Researcher: What surface does this nanobody cover on its target, a DUF4258 domain-containing protein from Lentzea?

Modeller: A largely helical patch of aromatic and acidic side chains, with neighbouring loops and a bit of strand. All structures and binding outcomes here are computed, not measured.

Researcher: The target sequence, possibly a single domain, is: MDHLHRIEYRRRKPSGALDLELVEEVVDHGWYIRKGEEWRRHYTLECAHDFLSRTETKAGTFAVSVWRDGVRVCTVAMEWSPTKG

The starting nanobody is: EVQLQESGGGLVQAGGSLRLSCAASGSIAGYNFAGWYRQAPGKQREVVAVISRLGFPDYVDSVKGRFTISRDNAKNTVYLQMNSLKPEDTAVYYCNVSRIRNRDDSEWGKGTLVTVSS

The two are predicted to dock like this:
Amino acid sequence: MDHLHRIEYRRRKPSGALDLELVEEVVDHGWYIRKGEEWRRHYTLECAHDFLSRTETKAGTFAVSVWRDGVRVCTVAMEWSPTKG
Amino acid sequence: EVQLQESGGGLVQAGGSLRLSCAASGSIAGYNFAGWYRQAPGKQREVVAVISRLGFPDYVDSVKGRFTISRDNAKNTVYLQMNSLKPEDTAVYYCNVSRIRNRDDSEWGKGTLVTVSS
């Protein structure tokens, strides 16, 4: 069963405020995962690294949230740096 | 697209071990996820283990501590080490690789049968 993931990328300002900068939607085919909170964090990081690289997003700190079929299932904080690997 | 071929299945007694391999015809380094799934007779295919491109694994609860997934992107191979096998692990095991987005880039192998006798 396919599930829709909406992924929201919020850049953290020096003040601590989070500004929504990017949004994407991807389909999850249900064989990836689902259960453990740890896996949801890793899935979210995979999505973020792939998307931020492809959109050539400038370095920064992001809060990345995944919404699965309209329900938020994960939020992770991450440091993003393009091309550094 | 890549083609996947599983191997390593067979008949084993409960408590035994098997190592499944999934050889890809081309590079799997660009696939965000690789995984092993299984389908027992009369049941739906279920996820067993997945591993991200960055090397983070996850497992269905029934196999945690007994199974280990790994991927070797240089050899274009995905592995499943299966220890402490139980009769309930009997199934056809399928390998899969997929990308997060873009056109159903999910690829499946043909499966390898694992039979665990009690």

Numbering runs sequentially along each chain, without an antibody scheme. Is the F56S variant predicted to bind more tightly than the starting design?

Modeller: No, predicted binding is weaker. The binder's Phe56, in CDR2, rests against target His42, and with serine there is no reliable pose. A small polar side chain probably cannot replace the ring's broad contact.

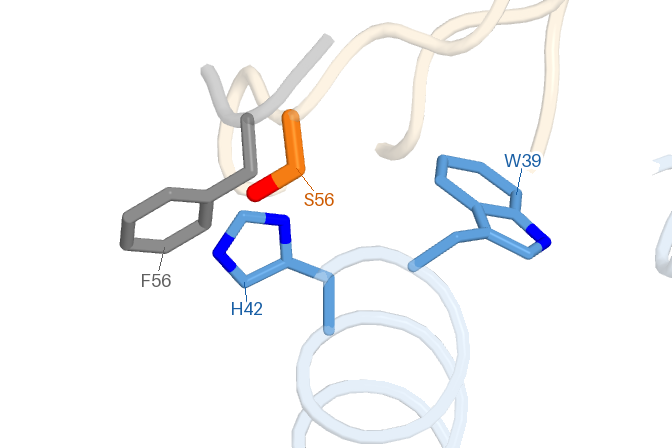
F56S near target Trp39 and His42, with the old side chain gray, the new one orange and target residues blue. Throughout, dashed lines are the polar contacts of just the one model drawn; the description keeps to bonds found in a majority of the models.

Researcher: Does V50I/P57H/S98V weaken binding?

Modeller: No, predicted binding looks unaffected. In CDR2, Ile50 meets target Trp39 as valine does, while His57 loses proline's faint touch there. In CDR3, Val98 lies against target Trp31, which serine only grazes. Binder Asn32 and Arg53 gain polar contacts with target Asp50, but binder Asp58 leaves Trp39. These may cancel out, and we keep the starting design.

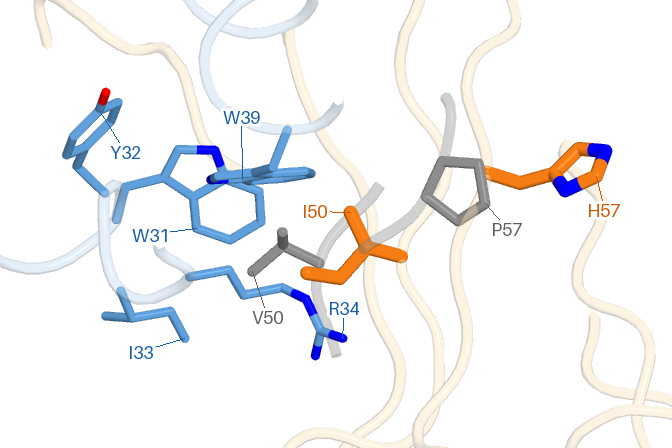
V50I and P57H beside target Trp31, Arg34 and Trp39.

Researcher: How would you classify the effect of R101I on binding?

Modeller: Decreased, in the prediction. Arg101 in CDR3 forms salt bridges with target Glu24 and Asp50 and leans on Val26, though it sits near the like-charged target Arg54. Isoleucine gives no dependable pose, perhaps because it removes those polar contacts with nothing to compensate.

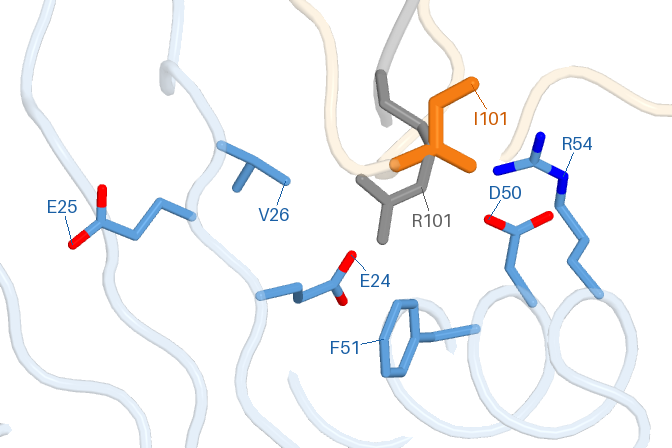
R101I among target Glu24, Val26, Asp50 and Arg54.

Researcher: Does N32Y/F33I/R101S/S106N hold onto the target as well as before?

Modeller: No, it is expected to hold less well, and its placement is uncertain. It gives up Arg101's salt bridges and the CDR1 ring of Phe33, which contacts target Trp39 and Tyr43. Binder Asn32 only brushes the target beforehand, and Ser106 has no stable contact. No single mutation can be blamed.

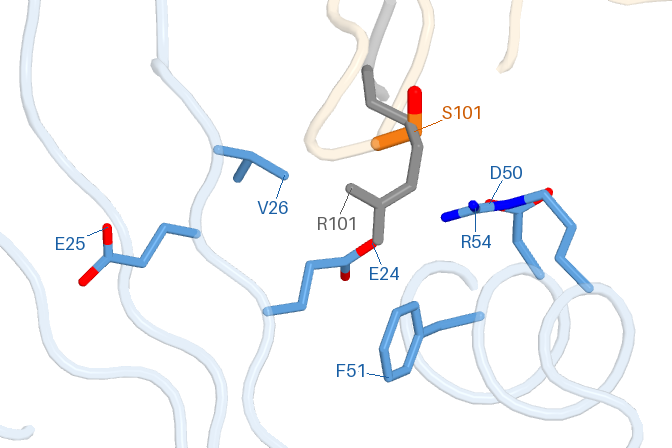
R101S near target Glu24, Val26, Asp50 and Arg54.

Researcher: Does F33V alone bind more tightly?

Modeller: No, computed binding is essentially unchanged. Valine trades the contacts with target Trp39 and Tyr43 for one with target Tyr32. Binder Phe56 picks up target Leu45, while binder Arg53 loses its salt bridge to Glu46. The interface seems able to adjust to a smaller hydrophobe here, but Phe33 stays.

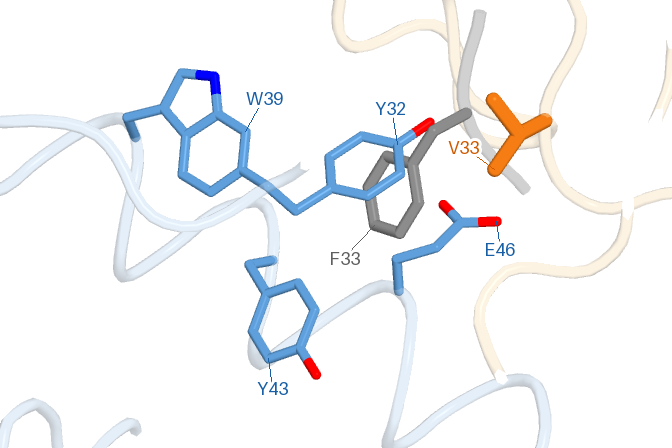
F33V with target Tyr32, Trp39 and Tyr43.

Researcher: Does L54W/D58E/I100L weaken binding?

Modeller: Yes, in the prediction, and no convincing pose emerges. All three binder positions make contacts beforehand: Leu54 packs against target Glu46 and forms a backbone hydrogen bond to it, Asp58 pairs with Arg34 and touches Trp39, and Ile100 sits against Val26, Glu46 and Cys47. Altered length or branching could upset any of these.

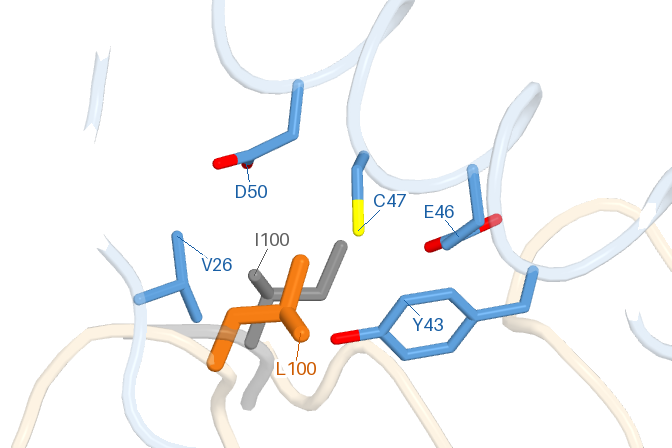
I100L near target Val26, Glu46 and Cys47.

Researcher: Is binding increased, decreased or unchanged with F33W/Y59I/D104Q?

Modeller: Predicted to decrease, with no trustworthy pose. Of the original binder residues, only Phe33 has steady target contacts. Tryptophan may crowd target Trp39 and Tyr43, though the other mutations could affect loop shape.

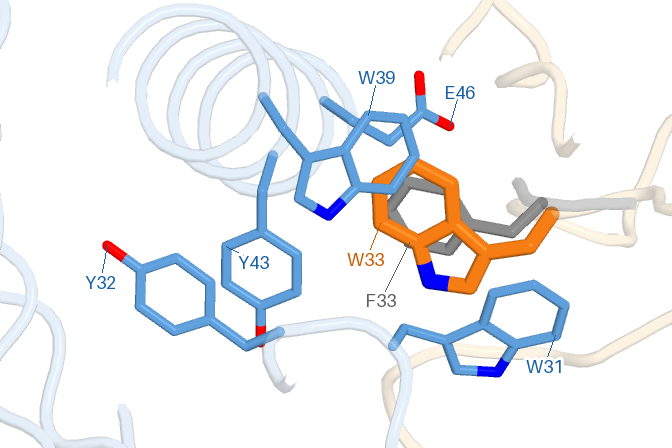
F33W beside target Trp39 and Tyr43.

Researcher: Does L54W/R99A/S106I keep the same hold?

Modeller: No, its predicted hold is weaker and its pose unresolved. Binder Arg99 and Ser106 have no lasting contacts to lose, whereas Leu54 lies on target Glu46. Both variants with Trp54 fare worse, suggesting that it is too bulky, although neither isolates it.

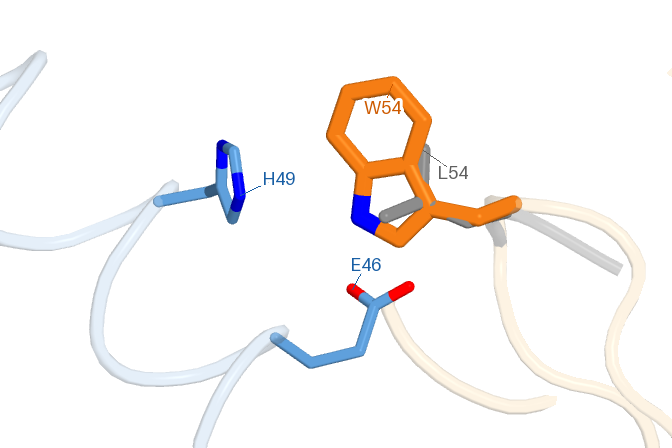
L54W next to target Glu46 and His49.

Researcher: Does S52L/S98R/R99Y/R101H bind more tightly?

Modeller: Yes, it is predicted to, and it becomes the best design so far. In CDR2, Ser52 touches only target Glu46, whereas leucine also reaches Trp39 and His42, plausibly burying more of the helix. Binder Arg98 lies along target His29 and Trp31, and Tyr99 makes no steady contact. His101 gives up arginine's salt bridges but packs against target Arg54, probably with less repulsion. So Arg101 is replaceable in this combination, though the credit cannot be divided.

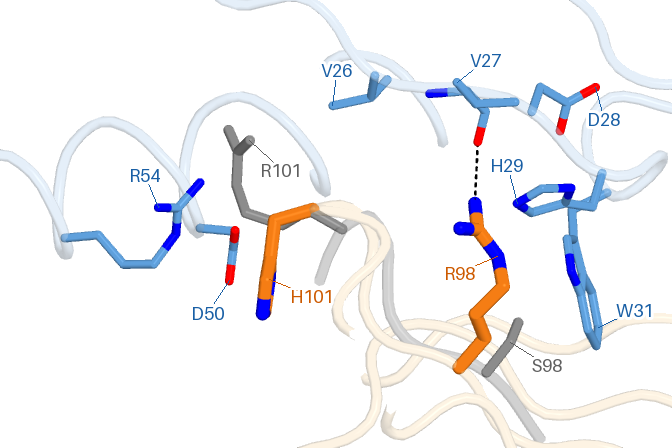
R101H and S98R with target His29, Trp31, Asp50 and Arg54.

Researcher: Does adding L54A weaken binding?

Modeller: No, modelled binding looks unaffected. Leucine packs against target Glu46 and alanine hardly reaches it, so that side-chain contact seems to contribute little here. We retain Leu54.

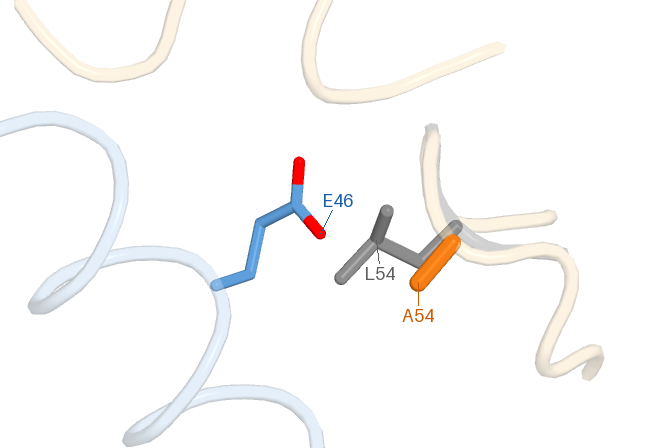
L54A beside target Glu46.

Researcher: How would you classify R98G?

Modeller: Predicted binding is decreased. Glycine loses the contacts with target His29 and Trp31, suggesting that arginine's long, flat-ended side chain is useful against those rings. Binder Asp58, Tyr59 and Asp61 gain contacts with target Lys35, but others with Val26, Arg34 and Tyr43 disappear. Arg98 stays.

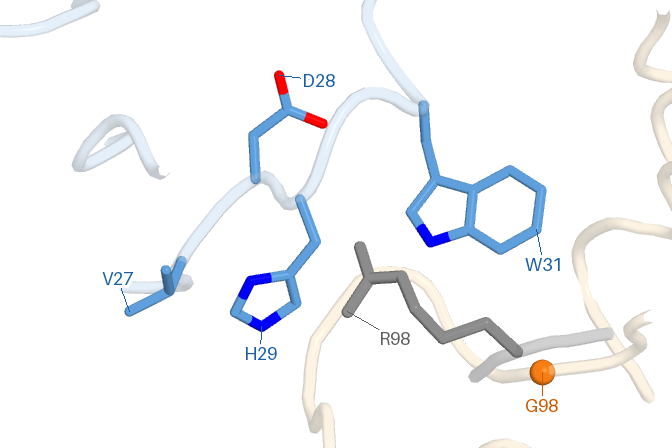
R98G near target His29 and Trp31.

Researcher: Does R53G hold on as well as the best design so far?

Modeller: Yes, and even better in the prediction, so it is carried forward. Arginine's salt bridge from CDR2 to target Glu46 gives way to a backbone hydrogen bond, and the pose shifts. Binder Ile100 gains target Tyr43, and His101 gains Cys47 and a backbone hydrogen bond to His29. Meanwhile binder Asn32 loses a hydrogen bond to Glu46, Phe33 leaves Tyr43, and Asp58 parts from Arg34. Glycine's small size and flexibility may let the loop settle more favorably.

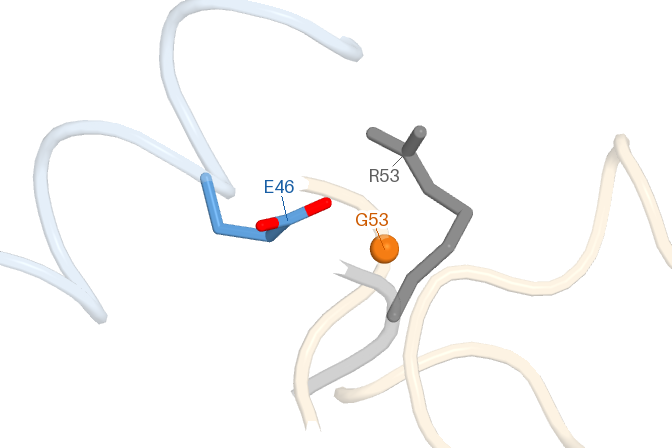
R53G beside target Glu46.

Researcher: Does G53N/F56Y/D58R bind more tightly?

Modeller: No, predicted binding is far weaker, with no reliable pose. Beforehand, binder Gly53 bonds to target Glu46, Phe56 covers Glu38, Trp39 and His42, and Asp58 touches Lys35 and Trp39. Asparagine may disturb the glycine's fit, and arginine could repel Lys35, but the effects are not separated.

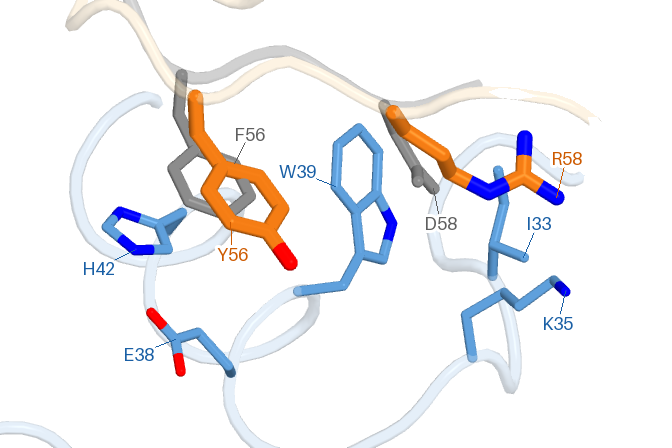
F56Y and D58R near target Lys35, Glu38, Trp39 and His42.

Researcher: Does N32H/F56H/Y99K/R103Y weaken binding?

Modeller: Yes, greatly, in the prediction. Binder His32 keeps target Glu46 and adds a hydrogen bond to Asp50, His56 keeps phenylalanine's partners, and Lys99 stays out of steady contact. In CDR3, Tyr103 retains target His29 but loses arginine's salt bridge to Asp2. Binder His101 loses its hydrogen bond, while Asp61 and Lys64 bring both attraction and repulsion to target Lys35. These contacts do not explain so large a drop.

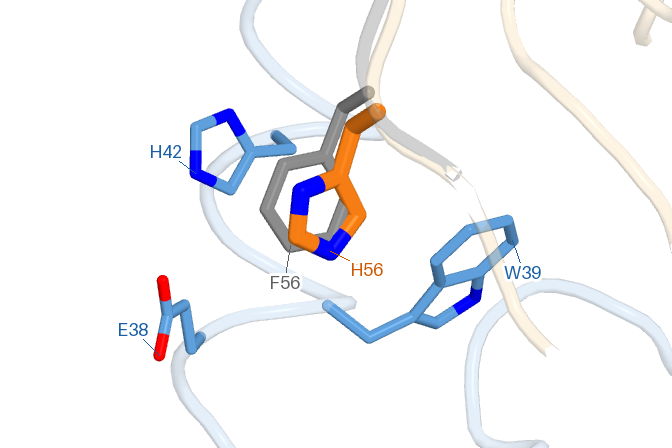
F56H against target Glu38, Trp39 and His42.

Researcher: Is binding increased, decreased or unchanged with G53I?

Modeller: Sharply decreased, as modelled, and no dependable pose remains. Binder Gly53 meets target Glu46 through its backbone. A stiff side chain branching close to that backbone probably obstructs the approach or restricts the loop's shape.

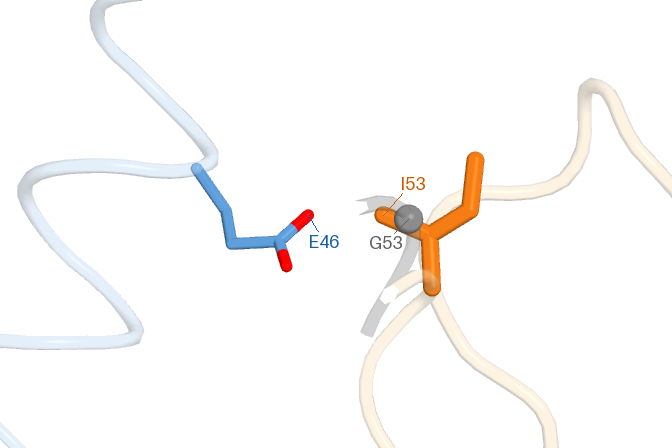
G53I next to target Glu46.

Researcher: Does N32L/F56V/D58I/D104Q still hold on as well?

Modeller: No, it is predicted to hold far less well, with no credible placement. The binder loses its ring over target Glu38, Trp39 and His42, and its acid beside Lys35. Leucine also replaces the polar Asn32 against target Glu46, while binder Asp104 has only a glancing contact with Trp31 to lose. The aliphatic replacements may suit these charged neighbours poorly.

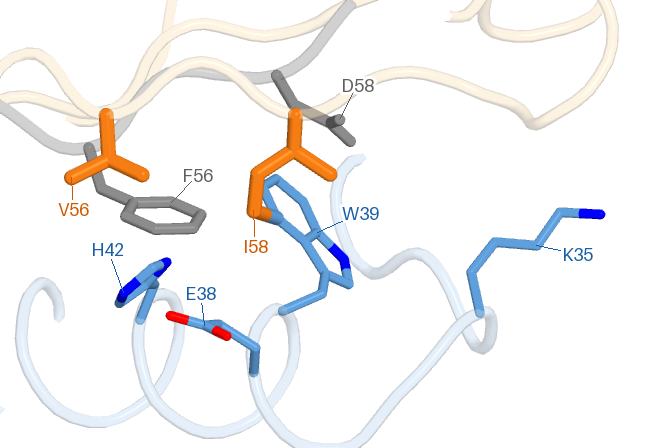
D58I and F56V near target Lys35, Glu38, Trp39 and His42.

Researcher: Does A34V/F56Y/R103P bind more tightly?

Modeller: Yes, predicted binding is far tighter, making it the best design so far. Binder Tyr56 keeps target Glu38, Trp39 and His42, adding a hydroxyl to the ring. Pro103 keeps His29 without the Asp2 salt bridge, and position 34 in CDR1 still has no steady contact. Binder Phe33 regains target Tyr43 and Asp61 pairs with Lys35, though His101 loses its hydrogen bond. Valine and proline might steady the loops, but the contacts alone do not account for the size of the gain. Tyr56 also appears in a much weaker variant, so context matters.

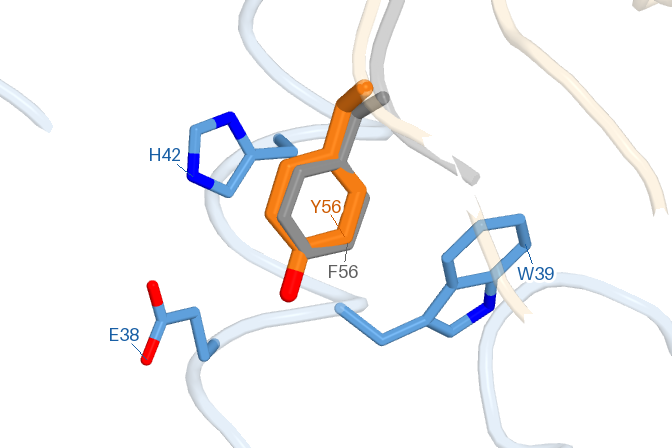
F56Y against target Glu38, Trp39 and His42.

Researcher: Does L52I/L54Q/Y56R weaken binding?

Modeller: Yes, severely in the prediction, leaving no reliable pose. It alters the CDR2 face along the target helix: Leu52 on Trp39, His42 and Glu46, Leu54 on Leu45, Glu46 and His49, and Tyr56 on Glu38, Trp39 and His42. Different branching and more polar side chains probably spoil that combined fit.

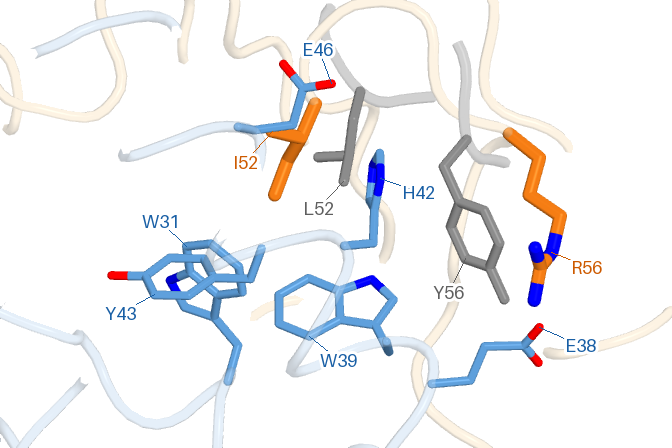
L52I and Y56R among target Glu38, Trp39, His42 and Glu46.

Researcher: Which design is best overall?

Modeller: The one combining S52L/S98R/R99Y/R101H, R53G and A34V/F56Y/R103P. Its predicted binding is far better than the start's, with a confidently modelled interface.

Its sequence is: EVQLQESGGGLVQAGGSLRLSCAASGSIAGYNFVGWYRQAPGKQREVVAVILGLGYPDYVDSVKGRFTISRDNAKNTVYLQMNSLKPEDTAVYYCNVRYIHNPDDSEWGKGTLVTVSS

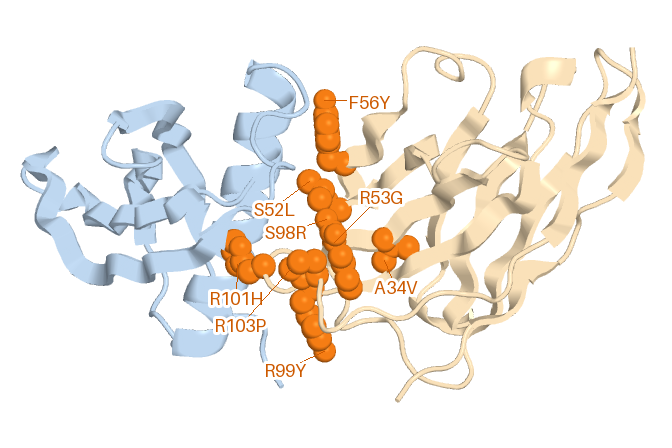
The final complex, with the target pale blue, the binder pale orange and side chains that differ from the start as orange spheres.

Researcher: What does this target want from a binder?

Modeller: The predictions favor hydrophobic and aromatic cover around target Trp39, His42 and Tyr43, supplied by binder Phe33, Val50, Leu52, Ile100 and a phenylalanine or tyrosine at 56. They favor glycine at binder position 53, with backbone hydrogen bonds from 53 and 54 to target Glu46, and binder acids at 58 and 61 facing target Lys35. In CDR3, His101 covers target Val26 and Cys47, and Pro103 meets His29. Arg98 is preferred to glycine, although it is not among the final contacts.

The clearest things to avoid are isoleucine at binder position 53, serine at 56 and glycine at 98, plus isoleucine at 101 in the starting design. Tryptophan at 33 or 54 and loss of the acid at 58 are suspect only from combined mutations. Smaller hydrophobes at 33 and 54 are tolerated where tried. Overall, the predictions favor a close fit along the helix, even at the cost of individual salt bridges.